The target is a PPPDE domain-containing protein from Phaffomycetaceae, possibly a single domain of it.

Target sequence: MTADEGTQHKVQVYVYDISNGLAKLYSQAFLGTHLDAIYHTSVVVYGKEYYYDQEGIVAGIPQRTRFGQPLEILNKGSTFVPQDILDEFIEDLKTEQFKLGSYKLFENNCNHFTHTILGFLNDGLLDDHILNLPQIVKDSPNGAMIQQMFSNSGL

Starting nanobody (VHH) binder: QVQLQESGGGLVQAGGSLRLSCAASGTIISLYNMGWYRQAPGKQREWVAGITKDDYTFYADFVKGRFTISRDNAKNTVFLQMNSLKPEDTAVYYCNRAFSADDDDDWPWGKGTQVTVSS

In silico complex, binder last:
């Protein structure tokens, strides 16, 4: 934040493939449908990268997270919401939907968090092809088996 | 079609108070982050205050401690309580969405409401 009068803050989403290319190579064989990637996303605003995973909500230095280099950086407009207000909202999320232990790969994952943060900052939306990945898996020929495997493992 | 109607402006002495209202139709404001903006003659429209869907409020530095944004979702209305008014607050005040990531969802501006603060 560079000004005292309610500076606009650029909002970006970093998109990663956590399969490191394996989904593109093997998803047809394993799922019965093709996936370009297994997406993880984060919100980048105020010079910080915010994301949610099995270890909870994290704020870190952009591109220095455990996910390496993003596949893509999406521009998601701007916001007048200052950092302290987003941080306050995040503290509320840590006690409710996105608390430690609430991560569910299909129902409550990193991309649901990204979507929630975009909505809070500027009524923004995460792209459907990222957000709908769990449903694509569920609708695949092998989806029921795959979903059952992850549910049993706590993922 | 979204329509926004601002009211509550007027002439007031420095140090005085006004309460602005913004009635919305054609939309449900509880689904959006809402804001107040102002435009003085010869200047660009500038953001003044915002309220998120979750009722978090935040303000431009030049109004800190003096203005309060609120809303009544049942009445589809946003308010701006303005206290300790200064001559430099003289402007036409407008409500709209605080921001949108999608240009296709831009709302039209209302006529605004004139606030004039005399010294």
């Amino acid at each position: 934040m560079t000004a005292d009068e309610g500076t606009q803050h650029k909002v970006q989403v970093y998109v990663y493939d956590i399969s490191n290319g394996l989904a593109k190579l093997y998803s047809q064989a394993f799922l019965g449908t093709h996936l370009d990637a297994i997406y993880h996303t984060s919100v980048v605003v105020y010079g910080k990268e915010y994301y949610y995973d099995q270890e909870g909500i994290v704020a870190g230095i952009p591109q220095r997270t455990r996910f390496g280099q993003p596949l893509e950086i999406l521009n998601k407009g701007s916001t007048f919401v200052p950092q302290d207000i987003l941080d306050e909202f995040i503290e509320d999320l840590k006690t409710e939907q996105f608390k430690l232990g609430s991560y569910k790969l299909f129902e409550n994952n990193c991309n649901h968090f990204t979507h929630t943060i975009l909505g809070f900052l500027n009524d923004g939306l995460l792209d459907d092809h990222i957000l709908n990945l769990p449903q694509i898996v569920k609708d695949s020929p092998n989806g029921a088996m795959i979903q059952q495997m992850f549910s049993n493992s706590g993922l | 079609q979204v329509q926004l109607q601002e009211s509550g402006g007027g002439l007031v002495q420095a140090g005085g108070s006004l309460r602005l209202s913004c009635a919305a139709s054609g939309t449900i404001i509880s689904l959006y982050n809402m804001g107040w903006y102002r435009q003085a003659p010869g200047k660009q429209r500038e953001w003044v205050a915002g309220i998120t869907k979750d009722d978090y409020t935040f303000y431009a530095d030049f109004v800190k401690g003096r203005f309060t944004i609120s809303r009544d979702n049942a009445k589809n209305t946003v308010f701006l309580q303005m206290n300790s008014l200064k001559p430099e607050d003289t402007a036409v005040y407008y409500c709209n969405r605080a921001f949108s990531a999608d240009d296709d969802d831009d709302w039209p501006w209302g006529k605004g409401t004139q606030v004039t603060v005399s010294s």

All structures and binding effects described here are computed and, however plausible, have not been measured.

The first variant of the binder is Tyr56Gly+Ser100Tyr. In CDR2, Tyr56 lies against target Ile85, Glu88, Phe89 and Phe120 and hydrogen-bonds to Asp92, while Ser100 in CDR3 grazes target Asn122. Predicted affinity decreases sharply, and the starting design remains the parent, the design on which the next variant is built. The variant cannot be placed reliably on the target. Either losing a ring at 56 or adding one at 100 could be responsible.

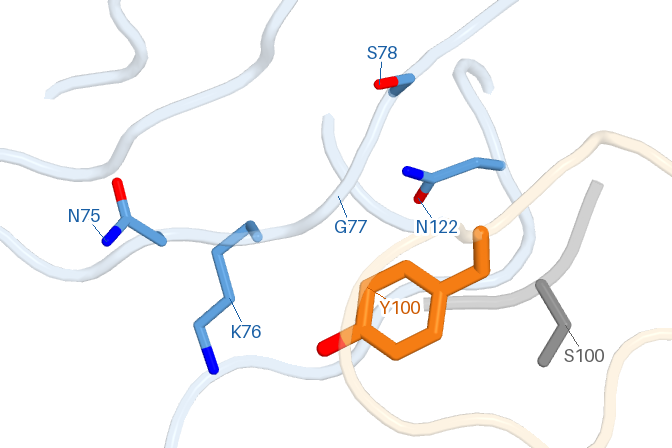
Ser100Tyr beside target Asn75 to Ser78 and Asn122, with the old side chain gray, the new one orange and target residues blue. Dashes in these pictures mark polar contacts in a single prediction; the description keeps to bonds found in a majority of the models.

Phe99Gly+Ala101Ser changes CDR3, where Phe99 contacts target Thr79, Phe80 and Asn122, and Ala101 also meets that asparagine. Predicted binding is stronger, and this variant becomes the parent. Both new residues touch the target only lightly, but binder Asp102 gains a hydrogen bond to the backbone of target Gly77, and binder Asp103 a salt bridge to target Lys76. A less bulky, more flexible loop may settle better along this target strand.

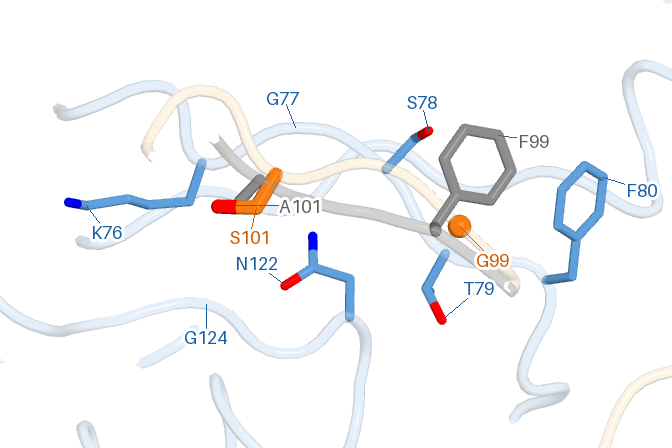
Phe99Gly+Ala101Ser with target Lys76 to Phe80, Asn122 and Gly124.

Next comes Asp54Gln+Ser100Arg. Asp54 in CDR2 brushes target Phe89 and Phe120, and the backbone of binder Ser100 now hydrogen-bonds to target Ser78 and Asn122. The variant is superior by the score, so both mutations are carried forward. Gln54 rests against the two phenylalanines, while Arg100 keeps the same backbone bonds. A longer, neutral side chain probably suits this aromatic patch better than a carboxylate, although the two mutations are not tested separately.

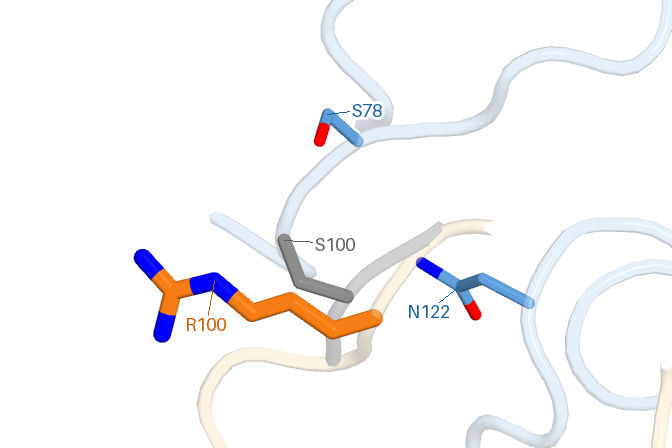
Ser100Arg with target Ser78 and Asn122.

Ile28Leu+Arg100Val alters a CDR1 residue with no lasting target contact, along with the arginine whose backbone bonds to target Ser78 and Asn122. Predicted affinity is essentially unchanged, and the parent stays. Leu28 also makes no lasting contact, and Val100 only skims target Gly77, Ser78 and Asn122. Neither the arginine nor its backbone bonds appear essential in this parent.

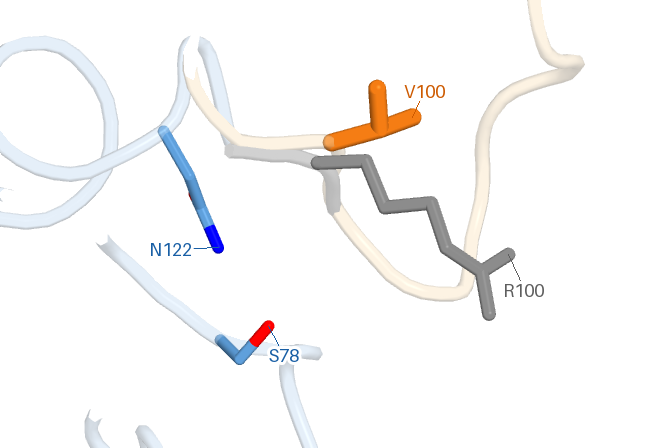
Arg100Val with target Ser78 and Asn122.

Phe58Ile+Arg100Glu replaces the same arginine together with Phe58, a CDR2 residue that lies on target Phe80, Val81 and Pro82. Predicted binding is weaker, and the variant is set aside. Ile58 contacts target Pro82 and Ile85, and Glu100 retains only the bond to target Ser78. In the binder framework, Tyr37 loses target Phe80 and Trp47 loses target Thr7. Poorer coverage of Phe80 may explain the result, as may a negative charge added near an acidic target.

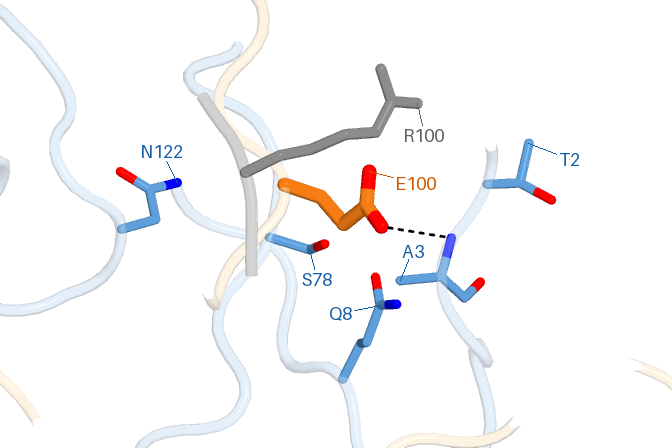
Arg100Glu with target Thr2, Ala3, Gln8, Ser78 and Asn122.

In Asn33His+Tyr56Met, the original CDR1 asparagine hydrogen-bonds to target Asp123 and the Phe120 backbone, and the tyrosine spans target Phe120 and the helix from Ile85 to Asp92. This variant is inferior by the score and is not kept. His33 preserves both bonds, but Met56 reaches only target Ile85 and Phe120. The binder shifts, with its Tyr37, Thr52 and Lys53 losing target Phe80, Phe120 and Gly119, respectively. New contacts, including those of binder His33 and Thr52 with target Phe80, apparently do not compensate.

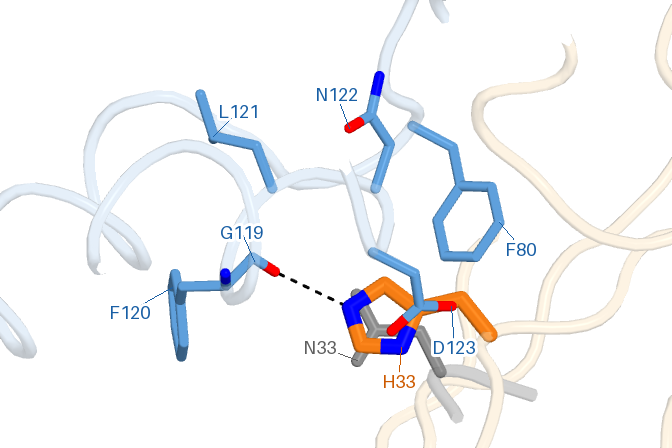
Asn33His with target Phe80 and Gly119 to Asp123.

Phe58Glu+Gly99Ser exchanges the ring that covers target Phe80 to Pro82 and a glycine in light contact with target Ser78 to Phe80 and Asn122. Predicted affinity decreases greatly, so the parent stands. Glu58 still meets target Phe80 and Pro82, and Ser99 hydrogen-bonds to the Phe80 backbone. However, binder Tyr37 loses target Phe80, and binder Arg100 its bond to target Asn122. The cost of pressing a carboxylate against nonpolar residues is a likely cause, though the serine may contribute.

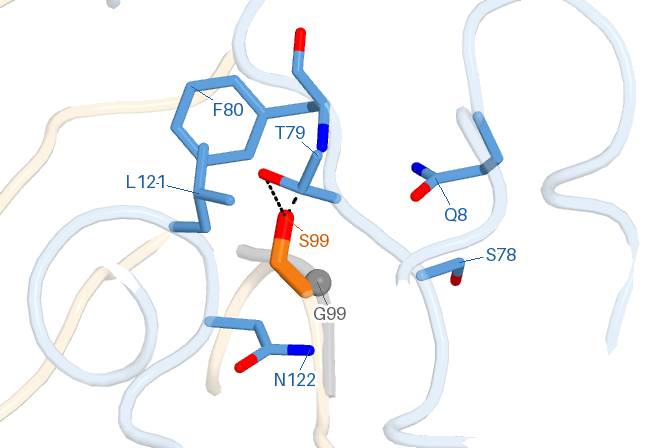
Gly99Ser with target Gln8, Ser78 to Phe80, Leu121 and Asn122.

Asn33Ser+Thr57Ser shortens the asparagine bonded to target Phe120 and Asp123, and a CDR2 threonine that just reaches target Ile85. Predicted binding is about the same, and neither mutation is retained. Ser33 bonds to target Asp123 through both backbone and side chain, while Ser57 stays marginal. The added bond may offset the loss of those to the backbones of target Gly77, Gly119 and Phe120.

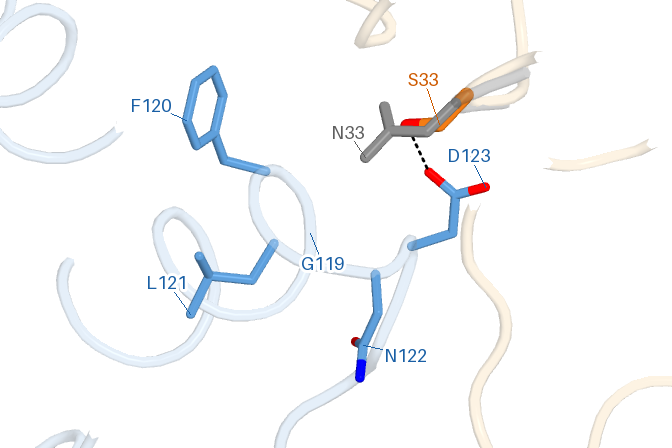
Asn33Ser with target Gly119 to Asp123.

Lys53Ser+Phe58Leu falls within CDR2. Lys53 forms a salt bridge with target Asp123 and a hydrogen bond to the Gly119 backbone, and Phe58 covers target Phe80 to Pro82. By the score the variant is far inferior, and it is dropped. Ser53 has no stable contact, Leu58 meets target Pro82 and Ile85 but not Phe80, and binder Asn33 no longer rests against target Asp123. Loosening a charged anchor and a nonpolar one together probably accounts for the loss.

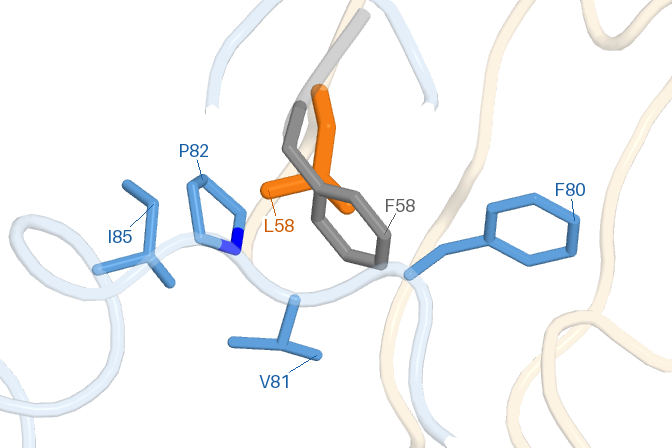
Phe58Leu with target Phe80, Val81, Pro82 and Ile85.

Thr52Val+Arg100Leu replaces a CDR2 threonine sitting on target Phe120 and the arginine bonded to target Ser78 and Asn122. Predicted affinity holds level, leaving the parent in place. Val52 keeps the Phe120 contact, suggesting that the hydroxyl is dispensable. Leu100 keeps the backbone bond to target Ser78 and lies against Gln8 and Phe80, while binder Ser101 takes up a backbone bond to target Asn122. The loop seems to trade contacts of similar worth.

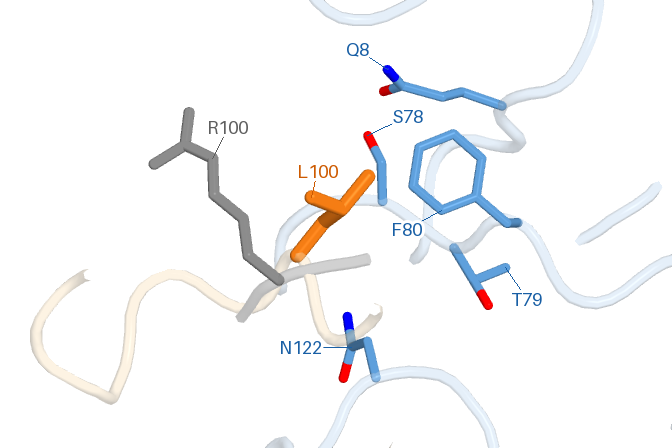
Arg100Leu with target Gln8, Ser78 to Phe80 and Asn122.

Gln54Glu+Gly99Ile changes the glutamine on target Phe89 and Phe120 and the glycine beside target Ser78 to Phe80. The variant is comparable by the score and is not adopted. Glu54 keeps both aromatic contacts, so length may matter more than neutrality there. Ile99 fits against target Gln8 and Ser78 to Phe80, perhaps balancing the hydrogen bonds lost by binder Arg100 and Asp102.

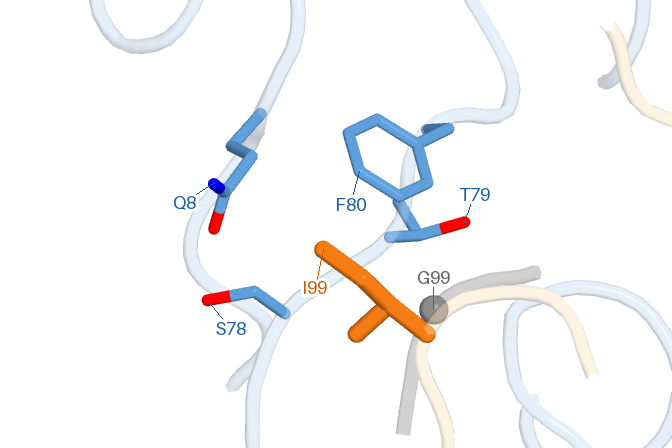
Gly99Ile with target Gln8, Ser78, Thr79 and Phe80.

Tyr56Arg+Phe58Val substitutes two CDR2 rings, the first on target Phe120 and the Ile85 to Asp92 helix, the second on target Phe80 to Pro82. Predicted binding is much weaker, and the parent is kept. Arg56 forms salt bridges with target Glu88 and Asp92, and Val58 touches target Phe80 and Pro82, but binder Tyr37 loses Phe80. The new charge pairs seem unable to make up for the lost aromatic packing.

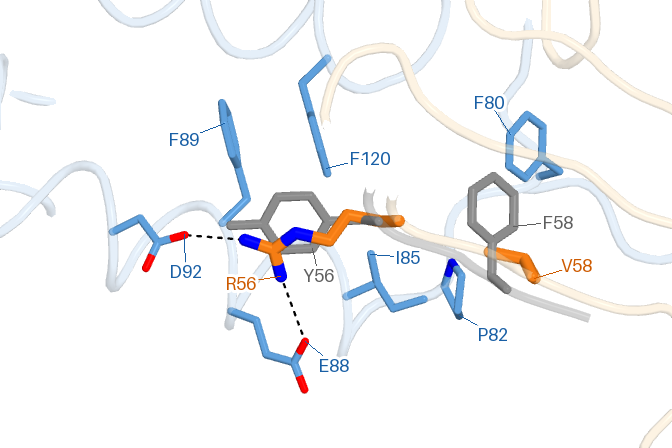
Tyr56Arg+Phe58Val with target Phe80, Pro82, Ile85, Glu88, Phe89, Asp92 and Phe120.

Leu31Glu+Tyr56Arg makes the same replacement of the helix-facing tyrosine, alongside a CDR1 leucine that grazes target Asp123. Predicted affinity increases, making this the new parent. Glu31 remains peripheral, but the binder shifts and Arg56 pairs with target Glu96. Binder Trp47 gains target Pro82 and Ile85, and binder Asn33 takes over from Lys53 in bonding to target Gly119, while binder Gln54 loses target Phe89. Binder Phe58 now occupies the patch that Tyr56 held, which may explain why arginine fares better here than alongside Val58. A contribution from Glu31 cannot be excluded.

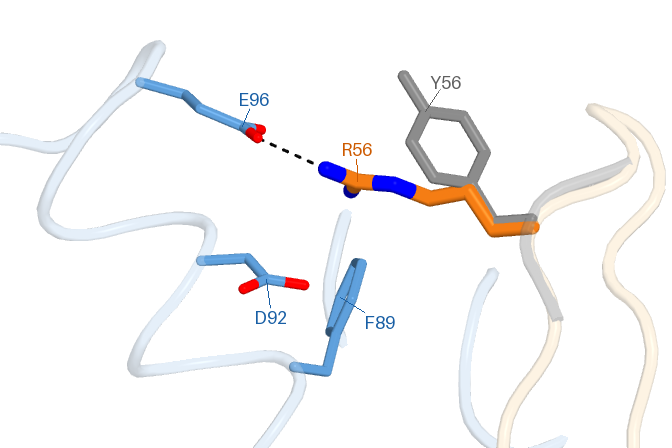
Tyr56Arg with target Phe89, Asp92 and Glu96, the old binder overlaid on the new pose.

Tyr32His+Asp102Trp involves a CDR1 tyrosine resting on target Asp123 and a CDR3 aspartate against target Asn75 and Lys76. The variant is markedly inferior by the score and is discarded. His32 hydrogen-bonds to target Asp123, but Trp102 finds no stable partner. Binder Lys53 loses its salt bridge, and binder Trp47 leaves target Phe80. A bulky indole may suit the polar site poorly, or the histidine may disturb the network around Asp123.

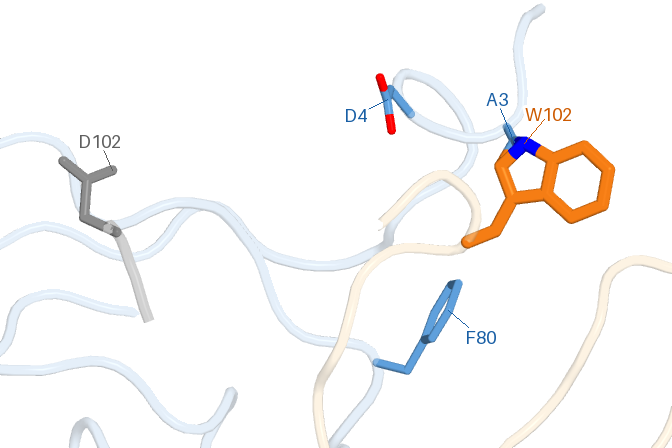
Asp102Trp with target Ala3, Asp4 and Phe80, the old binder overlaid on the new pose.

Phe58Leu+Arg100Pro follows. In this parent, Phe58 contacts target Ile85, Glu88, Phe89 and Phe120, while Arg100 forms a salt bridge with target Glu5 and hydrogen bonds with Ser78 and Asn122. Predicted affinity decreases steeply, and the parent is unchanged. No dependable model of the complex emerges, so contacts cannot explain the result. Proline lacks the backbone NH used in strand pairing, and leucine may fill the helical patch less well than a ring.

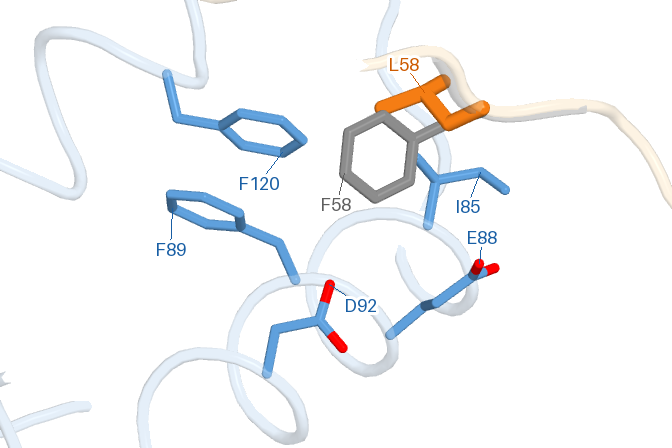
Phe58Leu with target Ile85, Glu88, Phe89, Asp92 and Phe120, the variant overlaid on the parent's pose.

Ala98Gln+Arg100His changes that arginine again, along with a CDR3 alanine whose backbone hydrogen-bonds to target Thr79 and Phe80. Predicted binding is far weaker, and neither mutation is kept. Gln98 touches target Thr79, Phe80 and Asn122 without those bonds, and His100 makes no lasting contact. The binder moves, and its Asn33 loses the bonds to target Gly119 and Phe120. Disrupted pairing between CDR3 and the target strand plausibly unsettles the wider interface.

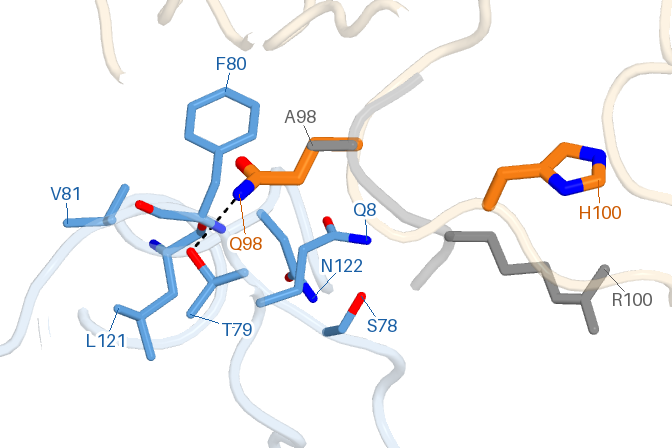
Ala98Gln+Arg100His with target Gln8, Ser78 to Val81, Leu121 and Asn122, the old binder overlaid on the new pose.

Tyr59Ile+Asp106Gln alters a CDR2 tyrosine that brushes target Ile85 and a CDR3 aspartate with no persistent target contact. Predicted affinity decreases substantially, so the parent remains. The binder's placement is uncertain, and the old contacts do not explain the loss. These residues may support the binder's own loop shapes.

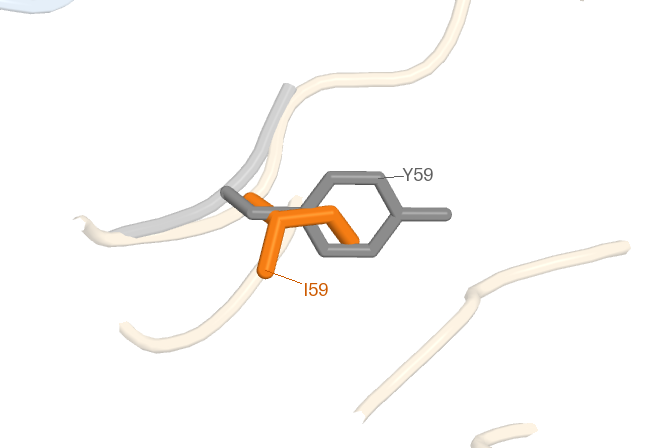
Tyr59Ile overlaid on the parent's pose, with no target residue near enough to draw.

The best design carries Leu31Glu+Asp54Gln+Tyr56Arg+Phe99Gly+Ser100Arg+Ala101Ser. It is far superior to the start by the score, and its interface is predicted with confidence.

Final sequence: QVQLQESGGGLVQAGGSLRLSCAASGTIISEYNMGWYRQAPGKQREWVAGITKQDRTFYADFVKGRFTISRDNAKNTVFLQMNSLKPEDTAVYYCNRAGRSDDDDDWPWGKGTQVTVSS

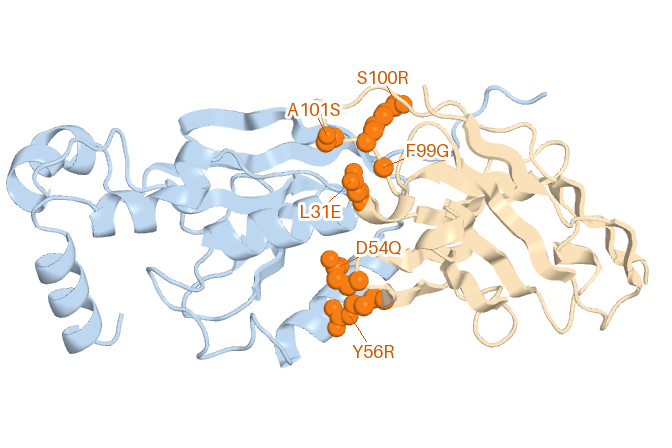
The whole final complex, with the target pale blue, the binder pale orange and side chains that differ from the start as orange spheres.

The predictions favor a binder that covers the target's nonpolar surface with aromatic rings. Framework Tyr37, Trp47 and Trp109 gather on target Phe80, and binder Phe58 covers target Ile85, Phe89 and Phe120. Every variant replacing Phe58 has weaker predicted binding, though each carries a second mutation. Nearby, the binder accepts threonine or valine at 52 and glutamine or glutamate at 54, at least before the shift. Arginine at 56, reaching target Glu96, is favored in the company of binder Phe58 and Glu31.

They also favor two polar anchors. Binder Tyr32, Asn33, Lys53 and Arg97 surround target Asp123 with packing, hydrogen bonds and positive charge. The CDR3 backbone at Ala98 and Arg100 pairs with target Ser78 to Phe80, with binder Asp102 beside target Lys76. Glycine at 99 with serine at 101 suits this loop, although the earlier pose tolerates isoleucine at 99 and valine or leucine at 100. On the evidence of paired mutations, the binder changes to avoid are removing Phe58 or Lys53, enlarging Ala98 or Asp102, and placing proline, glutamate, tyrosine or histidine at 100. Binder Tyr59 and Asp106 are also best retained, despite having little contact with the target.